# Fitting a helical minibinder to an AlpA family protein

The site on this AlpA family phage regulatory protein from Bacillaceae posed a problem of mixed chemistry. Its helices interleaved isoleucines and other nonpolar residues with glutamates and arginines, so a binder had to cover greasy surface while accommodating the charges beside it. All structures and effects on binding described here came from prediction, with no laboratory measurement behind them.

Target sequence: MEGGEVMAKLGYARASTGKQTLDKQISFLTESGCYKIFTDIQNNTEKEGLKAMLEYAREGDIVIVYKLDRLAKSIQDLHRITNELKEREIDLISLTQNIDTSAERGGMVFHMIEVCAEFERELIVERIKAGIENAREKGVKLGRKEANRLLKEKAYELYRSGEYTMKEITQATGLARATIYRYIEQKKSIE

Starting binder, 64 residues: MSEKAKKGIKKLRKFKKERKEIYSKAIKEYEELGEYEEAKAIRKEMEETLNVLQWAIDELKKQS

Predicted structure:
């Protein structure tokens, strides 16, 4: 490089499952002229590739991704990352979404938010649905646990009365003999 | 204000309304299940998302 001007195209690729999918992203990024390509695997919470890319990048560099959802999963993430890049005078290109901040005229911020808002919606809905289903299942399990606890208390009451055989207690409560004996021992250790 | 900016603002307001509806429904469902900490976390996420969308609206208004 003559003159000391340094501009590098830096690629970022992220895959959720297969190395084969990651290899295809790397191929597209290489064809785009990326000098160096950073990578992450979805289940890695550290995102070491993204951090390394941001540390490597310098003013005037260009960050290239295949799609925005490789870089950001939410409008908040997109806003944070694009503000950092803008403050550092680093441009962003998304190969498949007509995004190129180096050719920016008004409206590129809106276009990026529009693209992100479309894919974010489905991710939010899926995450919330899964979270609510898990909470509902937890509530059903707590209901069974409470009912089971009440039956154990009834078994202990019958046992303490001295009026019933263990066979009669198991028949009255539906609890296994071993379960009843374990609960009785547990109650004696507390008392 | 340009027609392009007006269309952009209208679309961003639609995104805000849609996000508010999605998150508000989730908040209500978590509260009905007694999951108040999860509801609080969802409310915070909603507010952050709406703030970014409002920021984008404000930026487009400045370009008029």
């Amino acid at each position: 490089m003559e003159g000391g001007e340094v501009m590098a195209k830096l690629g970022y690729a992220r895959a959720s499952t297969g190395k084969q999918t990651l290899d295809k992203q790397i191929s597209f990024l290489t064809e785009s002229g990326c000098y160096k390509i950073f990578t992450d695997i979805q289940n890695n919470t550290e995102k070491e590739g993204l951090k390394a890319m941001l540390e490597y990048a310098r003013e005037g560099d260009i960050v290239i991704v295949y799609k925005l959802d490789r870089l950001a999963k939410s409008i908040q993430d997109l806003h944070r990352i694009t503000n950092e890049l803008k403050e550092r005078e680093i441009d962003l290109i998304s190969l498949t979404q007509n995004i190129d901040t180096s050719a920016e005229r008004g409206g590129m911020v809106f276009h990026m938010i529009e693209v992100c808002a479309e894919f974010e919606r489905e991710l939010i809905v899926e995450r919330i649905k899964a979270g609510i289903e898990n909470a509902r299942e937890k509530g059903v399990k707590l209901g069974r646990k409470e009912a089971n606890r009440l039956l154990k208390e009834k078994a202990y009451e019958l046992y303490r009365s001295g009026e019933y055989t263990m066979k009669e207690i198991t028949q009255a409560t539906g609890l296994a003999r071993a379960t009843i004996y374990r609960y009785i021992e547990q109650k004696k250790s507390i008392e | 204000m340009s027609e392009k900016a007006k269309k952009g603002i209208k679309k961003l307001r639609k995104f805000k309304k849609e996000r508010k509806e999605i998150y508000s429904k989730a908040i209500k469902e978590y509260e009905e299940l007694g999951e108040y900490e999860e509801a609080k976390a969802i409310r915070k996420e909603m507010e952050e998302t709406l703030n970014v969308l409002q920021w984008a609206i404000d930026e487009l208004k400045k370009q008029s």

The binder's first helix ran along the target from Phe110 to Arg136. Its second reached Ile75, Gln76 and His79, along with Val109, Phe110 and Arg127. Each candidate was made from the best design so far, the incumbent, and compared with it. All substitutions were in the binder.

## K4R+L12Y+I22V+E45D

Binder Leu12 lay against target Phe110, Ile22 against Arg121 and Val125, and Glu45 formed a salt bridge with Arg127; Lys4 had no steady partner. The modelled interaction became far weaker. No reliable pose emerged, leaving the four substitutions' roles unresolved.

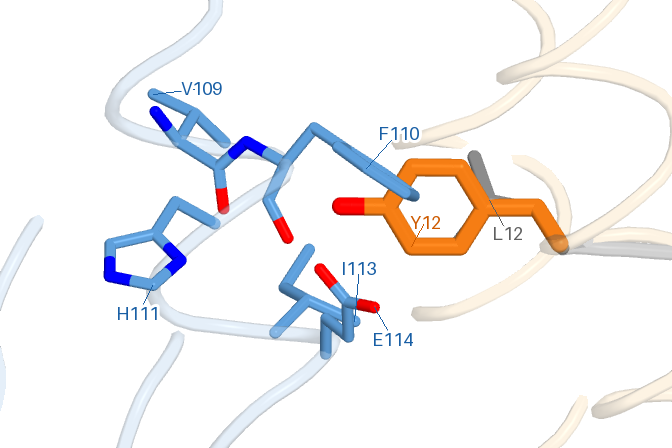
L12Y overlaid on the incumbent's pose near Phe110, Ile113 and Glu114, with the old side chain gray, the new one orange and target residues blue. Here and below, any dashes link polar atoms that lie close in one sampled model; the description keeps to bonds found in a majority of the models.

## A26W

The methyl group of binder Ala26 rested on target Ile128. Tryptophan here was predicted to diminish binding sharply. The binder adopted a different pose in which Trp26 had no steady contact, suggesting that the original arrangement lacked room for an indole.

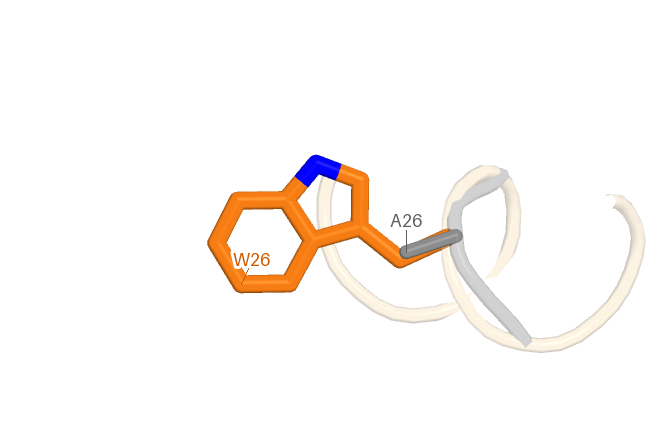
A26W, with the incumbent overlaid on the candidate's pose and no target residue near enough to draw.

## Q63S

Binder Gln63, near the C-terminus, only grazed target Gly106 and Gly107. Serine left predicted binding essentially unchanged and was not retained. The glancing contacts disappeared, so they had probably contributed little.

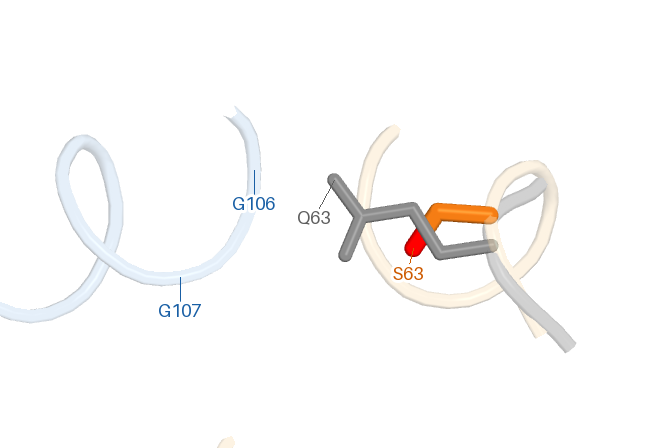
Q63S beside target Gly106 and Gly107.

## F15H+I22L+K40E+W55Y

Binder Phe15 covered target Glu114 and Ala117, Ile22 met Arg121 and Val125, and Trp55 spanned His79 and Val109; Lys40 made no steady contact. The modelled interface deteriorated.

His15 now lay on Ala117 and Glu118, Leu22 on Ile124 and Val125, and Tyr55 on His79 alone, while Glu40 remained unengaged. Binder Ala56 gained target Ile113, but Lys11 and Leu12 both lost Phe110. Poorer coverage of Val109 and Phe110 may have been the cost, though no single substitution could be blamed.

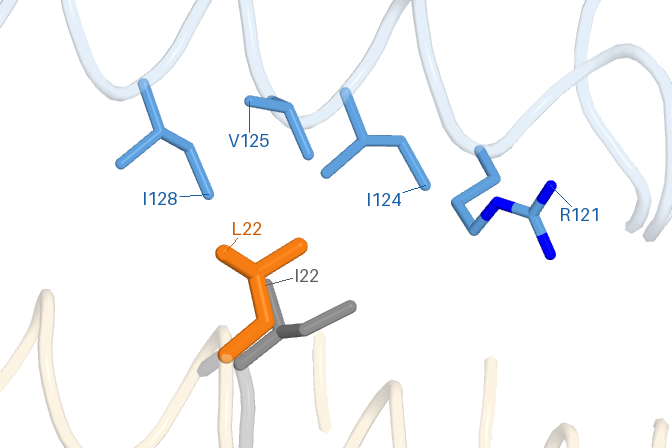
I22L among target Arg121, Ile124, Val125 and Ile128.

## T49I

Binder Thr49 brushed target Ile75 and Glu120. With isoleucine, the modelled interaction was about as strong as before, and the incumbent stayed. Ile49 and binder Val52 both picked up target Gln76, but extra packing against this polar residue apparently offered little.

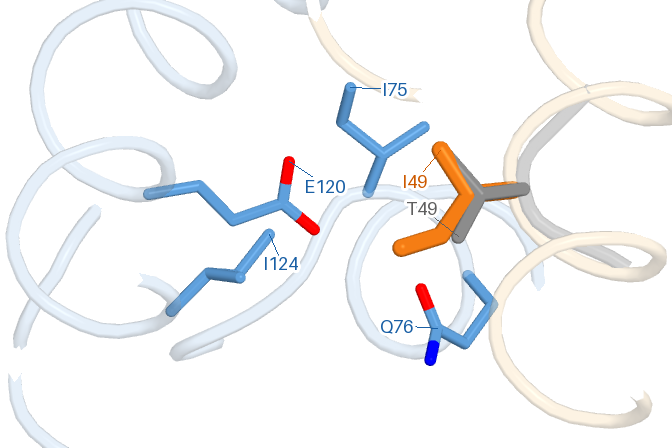
T49I with target Ile75, Gln76, Glu120 and Ile124.

## K11L+E18L+L33N+E48I

Binder Lys11 lay on target Phe110 and paired with Glu114. Glu18 grazed Arg121, Leu33 leaned on Arg136, and Glu48 on Gln76. This set was predicted to destabilize the complex severely, and no dependable pose was found. Trading three charges for hydrocarbon while making Leu33 polar may have upset the helices' polarity pattern.

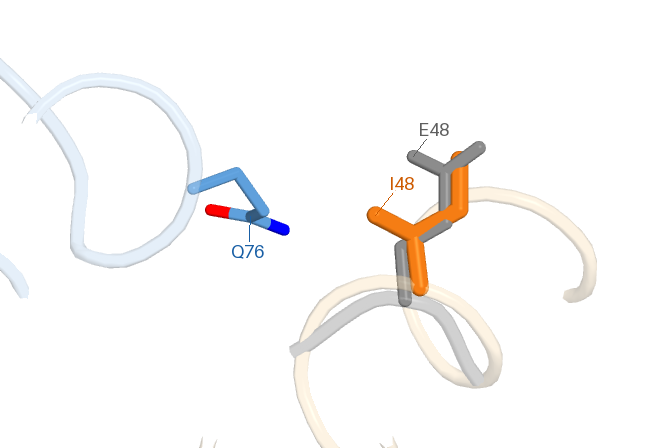
E48I overlaid on the incumbent's pose beside target Gln76.

## F15Y+I22V+E29M+E48T

Binder Phe15 contacted target Glu114 and Ala117, Ile22 contacted Arg121 and Val125, Glu29 lay on Ile132, and Glu48 on Gln76. Predicted binding fell steeply.

The binder docked differently, with Tyr15 against target Met112, Val115 and Phe119, and Thr48 touching Ile99 and Val109 while hydrogen-bonding to the Asn98 backbone. Val22 and Met29 had no steady partners. The new contacts evidently did not compensate for the original fit.

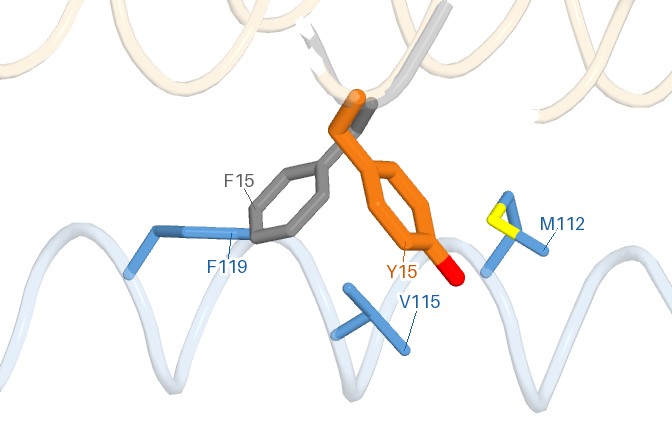
F15Y near target Met112, Val115 and Phe119, with the incumbent overlaid on the candidate's pose.

## E45G

The carboxylate of binder Glu45 paired with target Arg127. Glycine made the modelled interaction much weaker, with no trustworthy pose remaining. This lone substitution suggested that the salt bridge helped locate the second helix, although glycine's poor helix propensity could also have contributed.

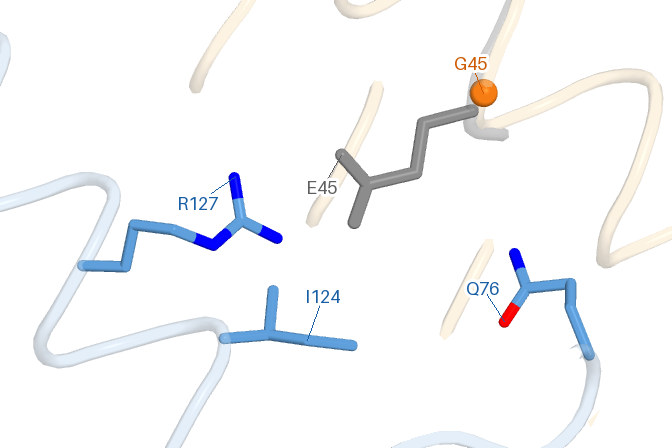
E45G overlaid on the incumbent's pose near target Gln76, Ile124 and Arg127.

## E29I

Binder Glu29 rested against target Ile132. Isoleucine was predicted to diminish binding. Ile29 still touched Ile132, so the contacts did not explain the loss; a β-branched residue may simply have suited this helical position less well.

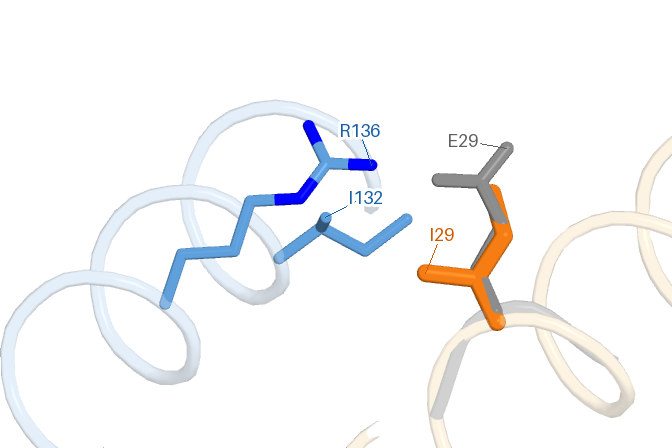
E29I beside target Ile132 and Arg136.

## F15R+Y30V+E45D+W55H

Binder Phe15 sat on target Glu114 and Ala117, Trp55 on His79 and Val109, and Glu45 paired with Arg127. Tyr30 covered Gly131, Ile132 and Ala135, hydrogen-bonding to the backbone of the first two. The modelled interface deteriorated drastically, and the binder could not be placed reliably. Replacing three large aromatics while shortening the acid probably removed too much at once.

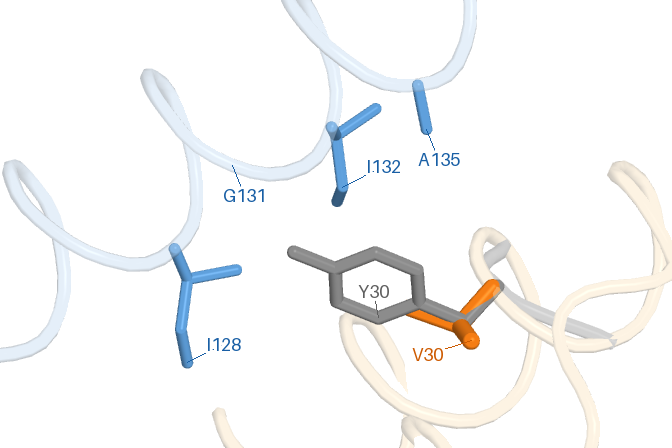
Y30V overlaid on the incumbent's pose near target Ile128, Gly131, Ile132 and Ala135.

## K4E+E18A+Y30W+E45D

Binder Lys4 had no steady partner, Glu18 skimmed target Arg121, Tyr30 covered Gly131, Ile132 and Ala135, and Glu45 bridged to Arg127. The prediction was a greatly destabilized complex.

The pose shifted, with Glu4 and Ala18 unengaged and Trp30 touching only Gly131. Asp45 kept the salt bridge and made a backbone hydrogen bond with Gln76. Binder Lys11, Ile22 and Glu35 lost their packing on Glu114, Val125 and Ala135, respectively. Keeping the Arg127 pairing was thus insufficient, perhaps because the first helix had loosened.

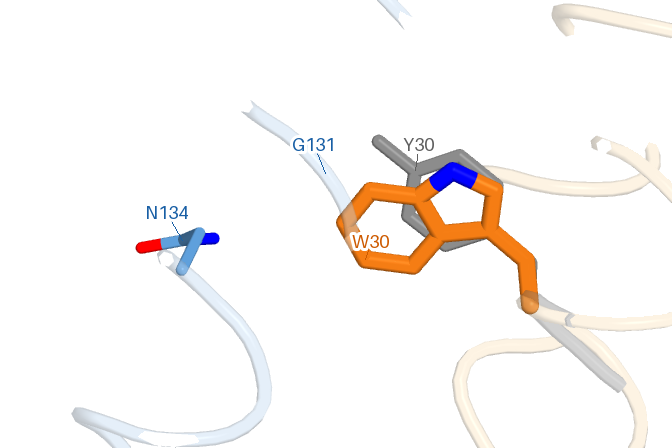
Y30W near target Gly131 and Asn134, with the incumbent overlaid on the candidate's pose.

## E48G

Binder Glu48 lay against target Gln76. Removing its side chain was predicted to boost binding, and this candidate became the incumbent. Gly48 scarcely reached Gln76, but binder Val52, a helical turn away, now packed against it. The glutamate may have hindered the second helix from settling closely.

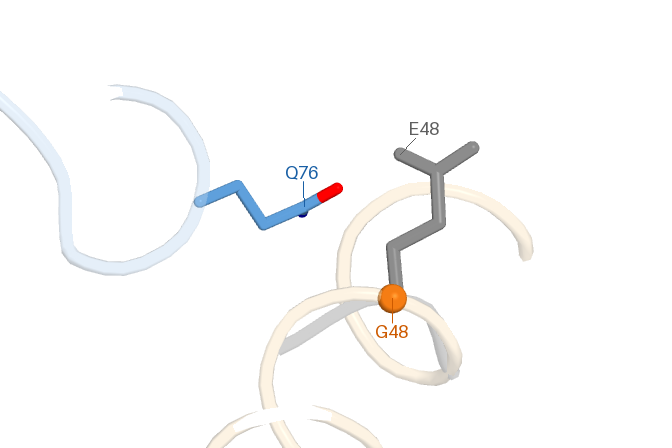
E48G beside target Gln76.

## K11F+A26I+Y30L+W55Y

In the new incumbent, Lys11 engaged target Phe110 and Glu114, Ala26 met Ile128, and Trp55 covered His79 and Val109. Tyr30 lay on Gly131 and Ile132, hydrogen-bonding to the latter's backbone. The modelled interaction weakened greatly.

In a different pose, Phe11 met target Phe119, while Tyr55 lay among Leu68, Asp69, Ser74, Ile75 and Leu78 and hydrogen-bonded to the Ala72 and Ser74 backbones. Ile26 and Leu30 lost steady contact. Crowding at position 26 was again plausible, though not isolated here.

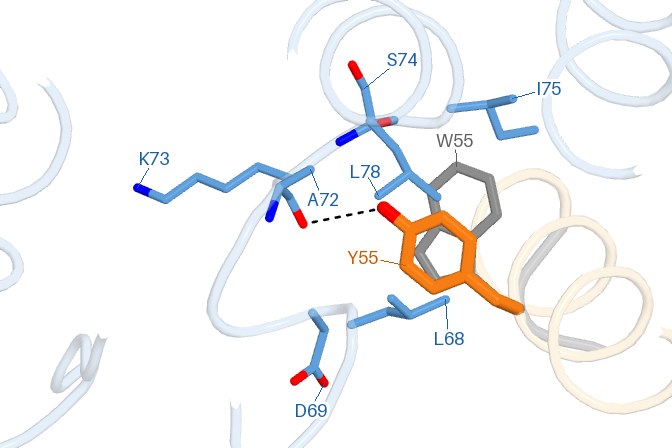
W55Y near target Leu68, Asp69, Ser74, Ile75 and Leu78, with the incumbent overlaid on the candidate's pose.

## R13E+Y30F+I42Y+L53F

Binder Arg13 had no steady contact, Tyr30 retained its packing and backbone hydrogen bond, Ile42 grazed target Arg127 and Ile128, and Leu53 touched Ile75. Together, the substitutions were predicted to stabilize the complex, and all four joined Gly48 in the incumbent.

Phe53 reached target Ile113 and Ala117 as well as Ile75, which binder Thr49 now also packed against. Tyr42 lay on Ile128 and hydrogen-bonded to Arg127. Phe30 still covered Gly131 and Ile132 without the hydrogen bond, and Glu13 stayed unengaged. Binder Ile22 lost Arg121, and Tyr23 lost Ile128. Fuller coverage by the second helix probably outweighed these losses, but the credit belonged to the set.

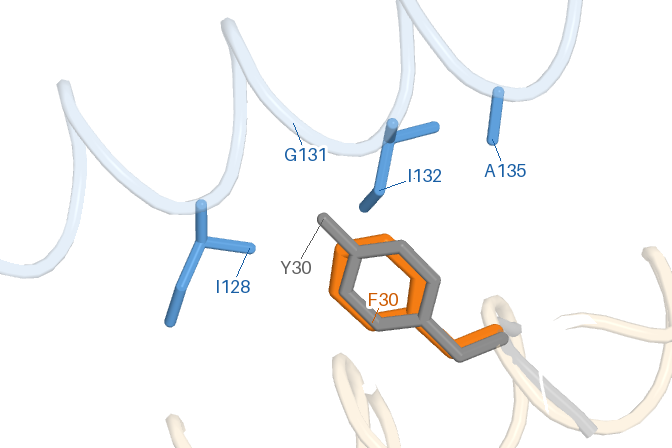
Y30F with target Ile128, Gly131, Ile132 and Ala135.

## E18Q+R19M+E45N+W55Y

Binder Arg19 paired with target Glu120, leaned on Arg121 and hydrogen-bonded to the Ala117 backbone. Glu45 paired with Arg127 and made a backbone hydrogen bond with Gln76. Glu18 skimmed Arg121, and Trp55 covered His79 and Val109. Predicted binding dropped dramatically, leaving no credible pose. Neutralizing a salt bridge on each helix was a likely cause, though the other substitutions may have contributed.

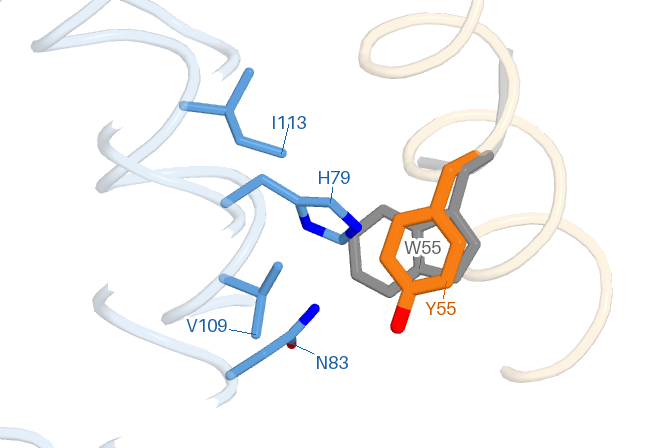
W55Y overlaid on the incumbent's pose near target His79, Asn83, Val109 and Ile113.

## K11E

Binder Lys11 packed against target Phe110 and Glu114, forming a salt bridge with the latter. Reversing its charge made no appreciable difference to predicted binding, and the incumbent stood. Glu11 kept the Phe110 contact despite sitting near the like-charged Glu114, suggesting that the ion pair mattered little.

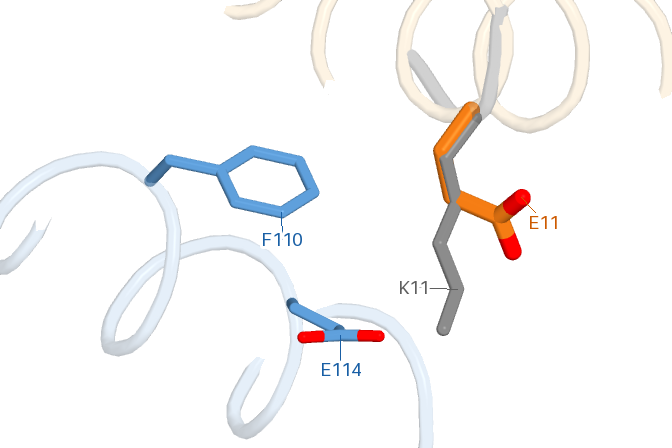
K11E beside target Phe110 and Glu114.

## K11S

The same Lys11, touching target Phe110 and Glu114, was shortened to serine. The modelled interface neither improved nor deteriorated noticeably, so lysine stayed. Ser11 touched only Phe110, again implying that the salt bridge was dispensable.

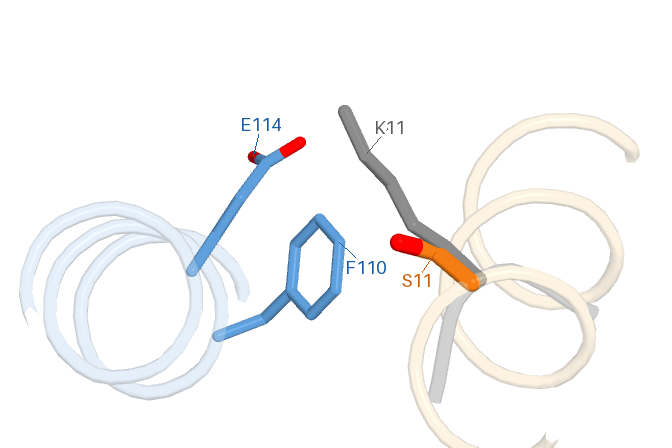
K11S beside target Phe110 and Glu114.

## The design carrying R13E+Y30F+I42Y+E48G+L53F

The best design overall combined these five substitutions. Its interface was predicted with confidence, and its modelled interaction was stronger than the starting binder's.

Final sequence: MSEKAKKGIKKLEKFKKERKEIYSKAIKEFEELGEYEEAKAYRKEMEGTLNVFQWAIDELKKQS

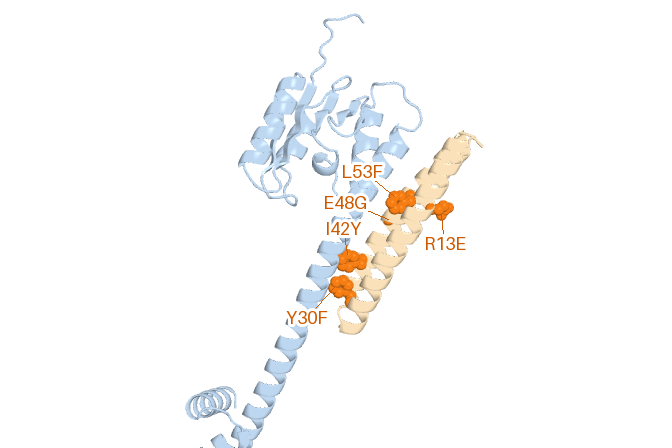
The whole complex, with the target pale blue, the binder pale orange and side chains differing from the start as orange spheres.

The predictions favored nonpolar coverage held in register by selected charges. On the binder's first helix, that meant Leu12 on target Phe110, Phe15 on Glu114 and Ala117, Ile22 and Tyr23 on Val125 and Ile124, a small residue at 26 facing Ile128, and a phenyl ring at 30 over Gly131 and Ile132. On the second, they favored glycine at 48 beside Gln76, Val52 and Trp55 around His79 and, as part of a combined change, Tyr42 at Arg127 and Ile128 with Phe53 across Ile75, Ile113 and Ala117.

Among the charges, an acid at binder position 45 facing target Arg127 had the most direct support, while Arg19 facing Glu120 was tested only alongside other changes. Positions 11, 49 and 63 tolerated the single substitutions tried. The predictions argued against bulk at 26, glycine at 45, isoleucine at 29, and replacing several established aromatic or charged contacts with unlike side chains at once.